Antibody mutations at the strands and helix of the EXLDI protein

The only tryptophan of the EXLDI protein sits in a loop at the edge of the site, which spans a set of strands and a helix rich in lysine and glutamate. The binder is an antibody Fv. All structures and binding outcomes here are computed, and none comes from an assay.

Target: MYYKRVELKVTNQGIHEHKIFQGVKIFSRSKLSKDQKSILTQKIYLTPKQNIVYYQRTDVNYDQNWQHKKDYYELAYDQLDREIVFKVCQDFDELCPFLESELLEKLKEKQAAGKFFEKLDI

Starting design: VH: EVQLVESGGGLVQPGGSLRLSCAASGFNLIFATIHWVRQAPGKGLEWLGEINVFDEDTDYADSVKGRFTISADTSKNTAYLQMNSLRAEDTAVYYCARVDNDKYTDAFDYWGQGTLVTVSS VL: DIQMTQSPSSLSASVGDRVTITCRASQDIYKYLAWYQQKPGKAPKLLIYSANKLQSGVPSRFSGSGSGTDFTLTISSLQPEDFATYYCQQDLELPFTFGQGTKVEIK

Structure prediction before any mutation:
Amino acid sequence: MYYKRVELKVTNQGIHEHKIFQGVKIFSRSKLSKDQKSILTQKIYLTPKQNIVYYQRTDVNYDQNWQHKKDYYELAYDQLDREIVFKVCQDFDELCPFLESELLEKLKEKQAAGKFFEKLDI
Amino acid sequence: EVQLVESGGGLVQPGGSLRLSCAASGFNLIFATIHWVRQAPGKGLEWLGEINVFDEDTDYADSVKGRFTISADTSKNTAYLQMNSLRAEDTAVYYCARVDNDKYTDAFDYWGQGTLVTVSS
Amino acid sequence: DIQMTQSPSSLSASVGDRVTITCRASQDIYKYLAWYQQKPGKAPKLLIYSANKLQSGVPSRFSGSGSGTDFTLTISSLQPEDFATYYCQQDLELPFTFGQGTKVEIK
Repeated sequence: MYYKRVELKVTNQGIHEHKIFQGVKIFSRSKLSKDQKSILTQKIYLTPKQNIVYYQRTDVNYDQNWQHKKDYYELAYDQLDREIVFKVCQDFDELCPFLESELLEKLKEKQAAGKFFEKLDI
Repeated sequence: EVQLVESGGGLVQPGGSLRLSCAASGFNLIFATIHWVRQAPGKGLEWLGEINVFDEDTDYADSVKGRFTISADTSKNTAYLQMNSLRAEDTAVYYCARVDNDKYTDAFDYWGQGTLVTVSS
Repeated sequence: DIQMTQSPSSLSASVGDRVTITCRASQDIYKYLAWYQQKPGKAPKLLIYSANKLQSGVPSRFSGSGSGTDFTLTISSLQPEDFATYYCQQDLELPFTFGQGTKVEIK
């Protein structure tokens, strides 16, 4: 597994940022909320220094044809700052508010077992 | 009921291209991670790649990276495997499979019946 | 990549026999192992996930055990419908990898 350039769009109190880092994706999922009104996307990366990057975005579930609504999510980007979580931490236990304990245990085990390399273009 | 159905297999010459379809029913593809797995005649199973459909995030096995592309069309509830620069060793039955997002495992709980791709001159 | 090695490659057994198939990983995969059954001309079917958890709808004569690098699938009393090829798979890291298979045949 190789670290690669990751770019995440984040809004913090109306300020738009692009978070750019070297990372390996170890988790990604999208799911409906229980009331079916929103879609929760979660992504987790490891950095070369073994920091954990947690990204969470909530999107509005307007209809079932999301491919045709992709531009709508870009339009709503400025209005989602309170629905984006971007957290850098050193311990998976800091993610307890966001993830189930069984999933946190799997992620710890993926980190321990993983072999992560920087790609050298030399 | 959850069901996956592959289609689009057939005979193709080396260097050719083919697109496979994976039609899903009984669940919304947009919330799924779809995997492609192949099995050469009389051989074992080989993982080829995955797509997280909502964010269009993909990963590929080294054996197919750069030649195969996984995509999805949520309006048709269908995932695709575009295969380019086909070789004789790509001859296999191709399966699509799903991971249950509510479990803490990446085991494949549903598979399609497969579609045969034969690469021969 | 994590290599998965099954043993035996094939076996012959009679209805009612206890059958044991083993799977070894090239590194620690903790409990992240699945077992599949495949009959000729059919897709694989999930039997066991997370090393020892029985998939819904799978008969209780199937069981899994092990952790780390050594895993076992057991069929406590072989039935006529159990003659098939069995595969293990690690699901800890990409690329996911499968054992070479174990064919269970009628004696």

H: and L: mark the antibody's heavy and light chains, each numbered sequentially. Unprefixed residues belong to the target.

Round 1 changes H:phenylalanine 54 to leucine in CDR-H2 and L:tyrosine 32 to isoleucine in CDR-L1. The phenylalanine lies against Ser30, Ile39, Asp59 and Trp66, while the tyrosine meets Lys106 and hydrogen-bonds to Glu109. The variant comes out far behind in the prediction. No reliable binding mode emerges, perhaps because both chains lose a ring at once.

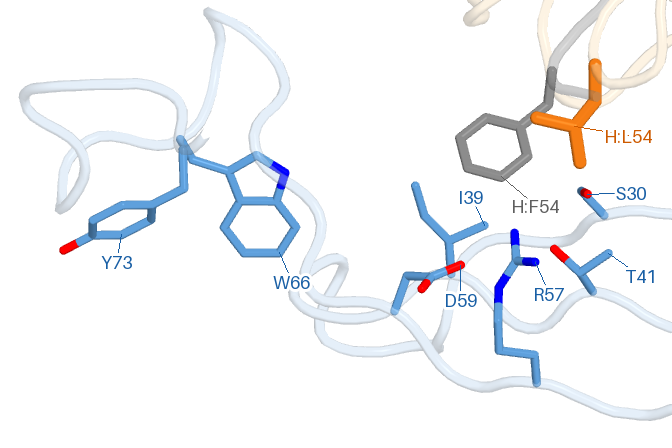
H:phenylalanine 54 to leucine near Ser30, Ile39 and Trp66, with the old side chain gray, the new one orange and target residues blue. Each close-up shows one of several predicted models, with close polar atoms joined by dashes; only those that persist from model to model count as bonds in the text.

Round 2 takes H:glutamate 56 to aspartate and L:tyrosine 30 to arginine. The former pairs with Lys70, and the latter rests on Glu109. The modelled interaction gets weaker. Arginine gains a salt bridge to Glu109, but the shorter aspartate apparently cannot reach Lys70.

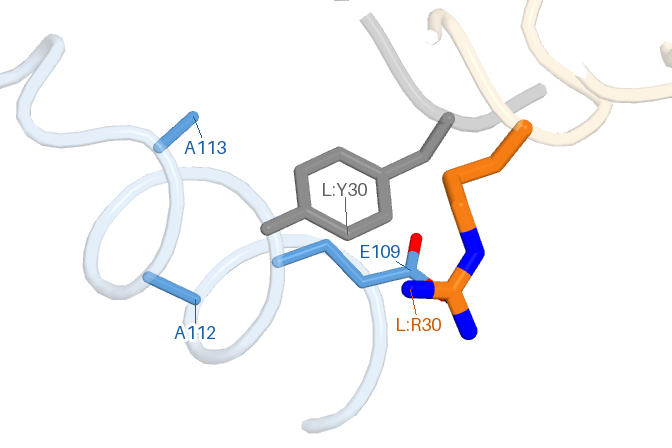
L:tyrosine 30 to arginine, with Glu109 and Ala113.

Round 3 combines H:aspartate 55 to glutamine, H:glutamate 56 to glutamine and L:tyrosine 32 to glutamate. The acids pair with Lys43 and Lys70 respectively, and H:Asp55 also bonds to Ser28. The tyrosine spans Lys106 and Glu109. The set is predicted to be strongly deleterious. H:Gln55 bonds to Ser28 and Ser30, and L:Glu32 pairs with Lys106, but the antibody moves. Losing both original salt bridges, plus others to Lys25 and Lys106, probably outweighs these gains.

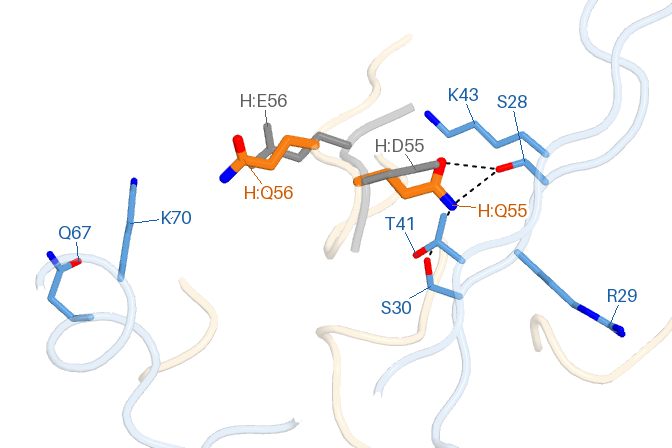
H:aspartate 55 and H:glutamate 56 to glutamine, with Ser28, Lys43 and Lys70.

Round 4 tries H:asparagine 52 to serine, H:tyrosine 104 to aspartate and L:tyrosine 32 to leucine. These positions contact, in order, Ser28, the Glu100/Glu102/Leu103 patch, and Lys106 with Glu109. The variant badly underperforms in silico. It cannot be placed with confidence, and an acid facing two glutamates is one possible cause.

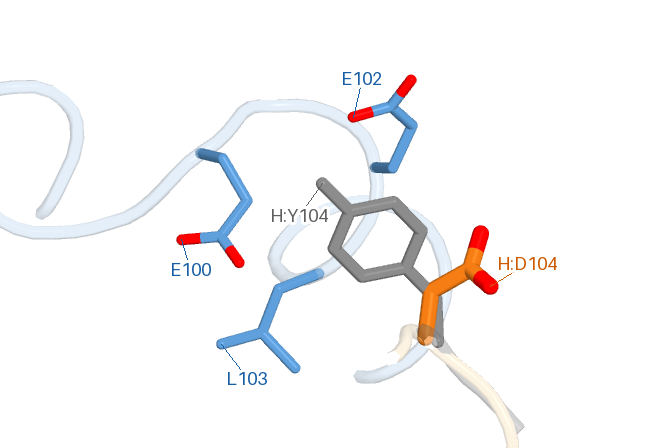
H:tyrosine 104 to aspartate, with Glu100, Glu102 and Leu103.

Round 5 changes H:tyrosine 104 to arginine at that same patch, and L:aspartate 91 to glutamate, where the backbone bonds to Lys106. The pair is predicted to be neutral, and the starting design stays. Both new residues only graze the target, but CDR-H3 gains contacts with Phe27, Ser28 and Arg29, which may compensate.

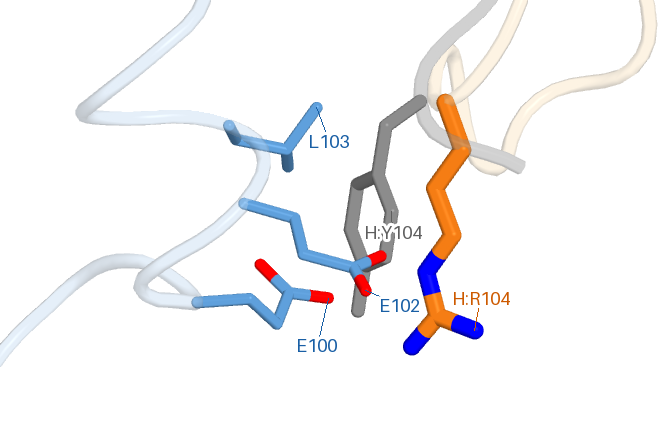
H:tyrosine 104 to arginine, with Glu100, Glu102 and Leu103.

Round 6 brings L:tyrosine 32 to tryptophan, at Lys106 and Glu109, and L:leucine 92 to phenylalanine, where the CDR-L3 leucine touches Lys110 and bonds to it through the backbone. The pair comes out ahead in the prediction and becomes the working design. Tryptophan retains the Glu109 hydrogen bond, while phenylalanine spreads over Glu109, Lys110, Ala113 and Lys115. Broad rings plausibly suit the carbon stems of these long charged side chains. The antibody also repositions, drawing H:Phe54 away from Ile39, Asp59 and Trp66.

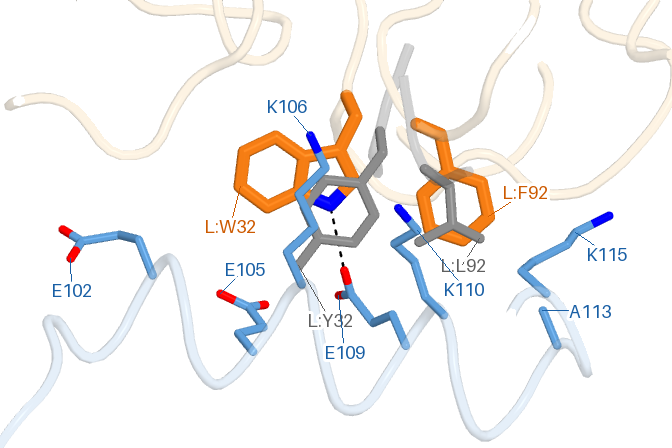
L:tyrosine 32 to tryptophan and L:leucine 92 to phenylalanine, with Lys106, Glu109, Lys110 and Lys115.

Round 7 turns L:tyrosine 30 to lysine and L:lysine 31 to histidine. The tyrosine leans on Glu109, and the lysine pairs with Glu105. Predicted binding weakens. L:Lys30 still meets Glu109, but histidine, shorter and mostly uncharged, drops the salt bridge, a likely cost.

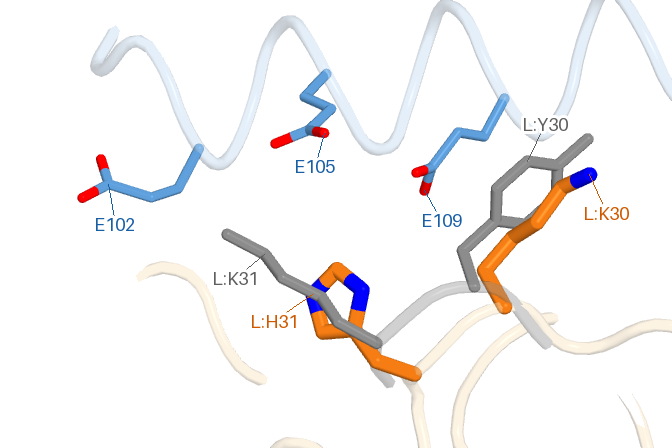
L:tyrosine 30 to lysine and L:lysine 31 to histidine, with Glu105 and Glu109.

Round 8 couples H:phenylalanine 31 to tryptophan with L:tyrosine 30 to arginine. The CDR-H1 phenylalanine covers Ser30, Lys31, Leu32 and Ile39, and the tyrosine adjoins Glu109. The variant underperforms the working design in silico. Both replacements keep the same partners, so the contacts leave this unexplained.

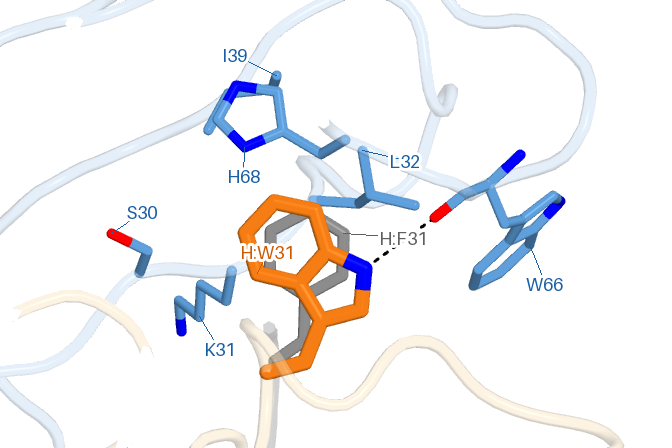
H:phenylalanine 31 to tryptophan, with Ser30, Lys31, Leu32 and Ile39.

Round 9 makes H:phenylalanine 31 to isoleucine at that strand patch, H:phenylalanine 54 to alanine, and H:aspartate 106 to serine. H:Phe54 now touches Ser30, Thr41 and Tyr73, and the aspartate pairs with Lys106. The modelled interaction is about as strong as before, and the mutations are not kept. Isoleucine holds Lys31 and Leu32, while the other two make only faint contact. The antibody resettles, with new contacts to Ile39, Ser30 and Lys110 that may offset the losses.

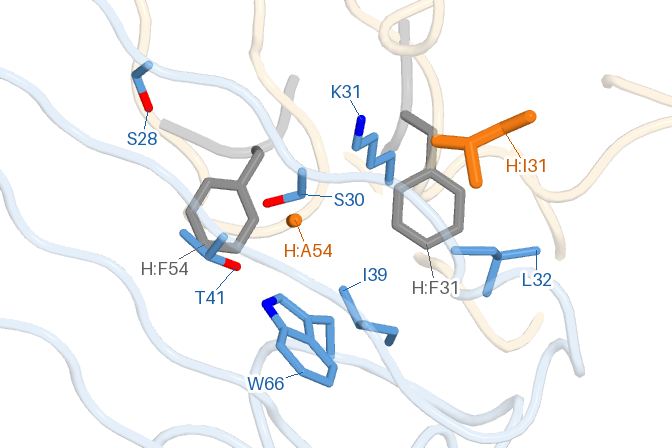
H:phenylalanine 31 to isoleucine and H:phenylalanine 54 to alanine, with Ser30, Lys31 and Leu32.

Round 10 changes L:tyrosine 30 to leucine beside Glu109, and L:phenylalanine 92 to leucine, where the ring stretches from Glu109 to Lys115. Together they are predicted to weaken binding greatly. L:Leu30 keeps its contact, but L:Leu92 gives up Glu109 and Ala113, and H:Asp102 loses its salt bridge to Lys31. Thinner coverage of the helix probably contributes.

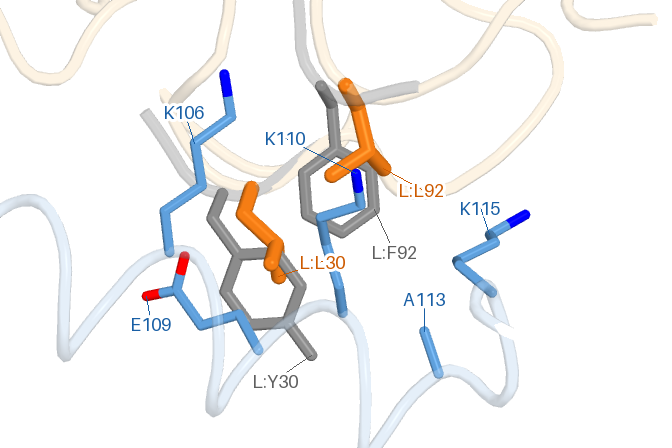
L:tyrosine 30 and L:phenylalanine 92 to leucine, with Glu109, Lys110, Ala113 and Lys115.

Round 11 alters CDR-H3, with H:aspartate 102 to alanine and H:threonine 105 to tyrosine. The aspartate pairs with Lys31, while the threonine has no consistent partner. The variant outperforms the working design in silico and replaces it. Alanine sits against Lys31, and tyrosine makes no lasting contact. The contacts do not explain the gain, though a change in loop shape could.

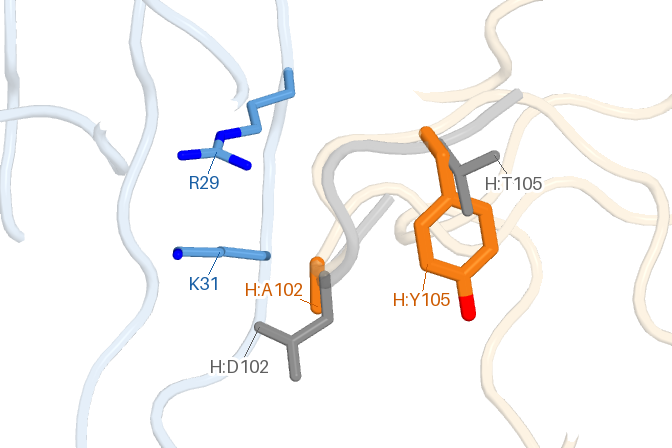
H:aspartate 102 to alanine and H:threonine 105 to tyrosine, with Arg29 and Lys31.

Round 12 tests H:phenylalanine 31 to glutamate, H:tyrosine 104 to arginine and L:glutamate 93 to arginine. The originals contact, respectively, the Leu32/Ile39 patch, Glu102 with Leu103, and Lys115 through a salt bridge. The modelled interaction gets much weaker. No dependable complex forms, plausibly because one new charge faces hydrophobic residues and another faces the like-charged Lys115.

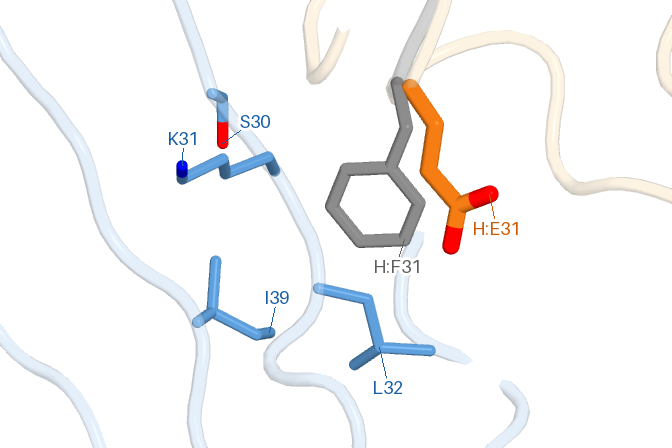
H:phenylalanine 31 to glutamate, overlaid on the earlier design's pose, with Lys31, Leu32 and Ile39.

Round 13 joins H:aspartate 106 to glycine with L:tyrosine 30 to leucine, at positions touching Lys106 and Glu109 respectively. This is predicted to be deleterious. Glycine loses the salt bridge. Leucine reaches Glu105 and Glu109, but L:Lys31 and L:Trp32 lose their polar links to those residues, suggesting a poorer fit along the helix.

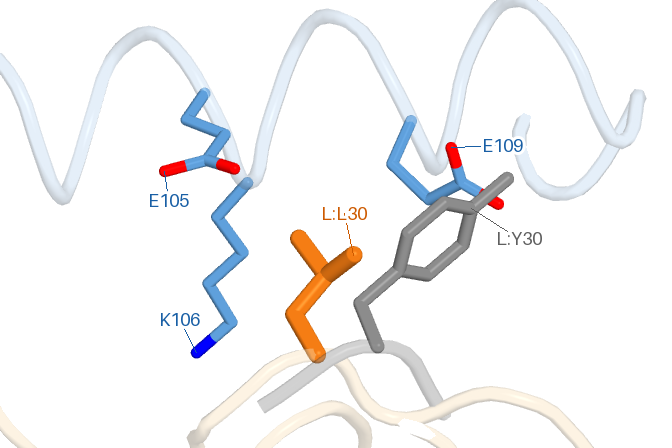
L:tyrosine 30 to leucine, with Glu105, Lys106 and Glu109.

Round 14 changes H:aspartate 55 to asparagine and H:tyrosine 104 to glutamine. The aspartate now pairs with Lys25 and bonds to Ser28, and the tyrosine covers Glu102 and Leu103. The variant comes out behind in the prediction. Asparagine keeps only Ser28, while glutamine bonds to Glu100 but leaves Leu103. Either the lost charge pair or the lost hydrophobic contact could be responsible.

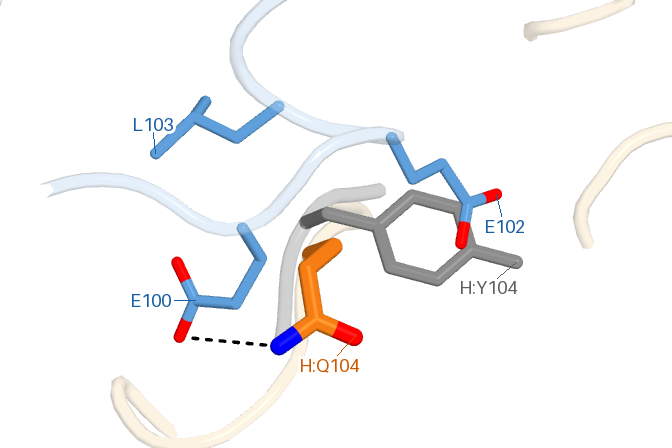
H:tyrosine 104 to glutamine, with Glu100, Glu102 and Leu103.

Round 15 takes H:aspartate 57 to asparagine and H:asparagine 101 to alanine. The first pairs with Lys25, and the second bonds to Arg29 through its backbone. Predicted binding is essentially unchanged, so the working design stands. The backbone bond survives, as it needs no particular side chain. H:Asn57 only brushes Lys25, which H:Asp55 may still satisfy.

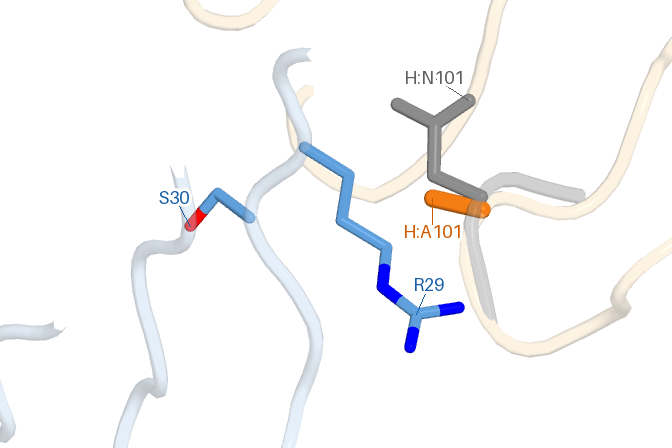
H:asparagine 101 to alanine, with Arg29 and Ser30.

Round 16 introduces H:threonine 33 to lysine, H:phenylalanine 54 to serine and H:aspartate 57 to glutamate. The threonine has no stable contact, the phenylalanine touches Ser30 and Thr41, and the aspartate pairs with Lys25. The set is predicted to be beneficial and is carried forward. Lysine just reaches Ser28, serine stays against Ser30, and glutamate preserves the salt bridge. H:Asn101 gains a bond to the Ser30 backbone, perhaps reflecting a closer fit to the strand, but no single mutation can be credited.

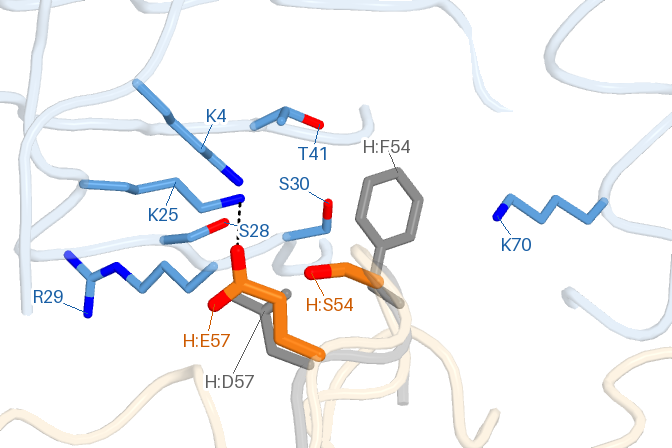
H:phenylalanine 54 to serine and H:aspartate 57 to glutamate, with Lys25, Ser28 and Ser30.

The best design overall carries the mutations of rounds 6, 11 and 16. It comes out far ahead of the start in the prediction, with a confidently modelled interface.

Final design: VH: EVQLVESGGGLVQPGGSLRLSCAASGFNLIFAKIHWVRQAPGKGLEWLGEINVSDEETDYADSVKGRFTISADTSKNTAYLQMNSLRAEDTAVYYCARVDNAKYYDAFDYWGQGTLVTVSS VL: DIQMTQSPSSLSASVGDRVTITCRASQDIYKWLAWYQQKPGKAPKLLIYSANKLQSGVPSRFSGSGSGTDFTLTISSLQPEDFATYYCQQDFELPFTFGQGTKVEIK

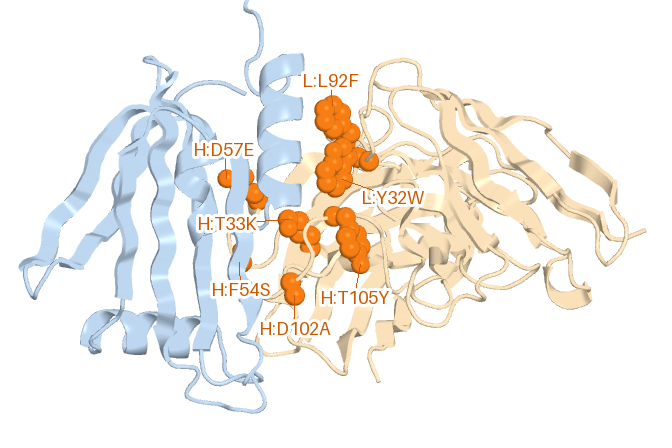
The final complex, with the target pale blue, the binder pale orange and side chains that differ from the start as orange spheres.

The predictions favor aromatic cover on the helix, though every mutation was tested in company. L:Trp32 combines a ring against Lys106 with a hydrogen bond to Glu109, L:Phe92 spans Glu109 to Lys115, and H:Tyr104 covers Glu102 and Leu103. Every variant replacing L:Tyr30 falls behind.

On the strands, they favor a hydrophobic residue at H:31 over Leu32 and Ile39, and hydrogen bonds from H:Asn52, H:Asp55 and H:Asn101 to the stretch from Ser28 to Ser30. Small residues can serve at H:54 and H:102. Acids meet the surrounding lysines: H:Asp55 and H:Glu57 at Lys25, H:Glu56 at Lys70, H:Asp106 at Lys106 and L:Glu93 at Lys115. The changes to avoid, as modelled, are losing the rings at L:30, L:32 or L:92, shortening or neutralizing H:Glu56, placing a charge at H:31, and setting like charges against each other.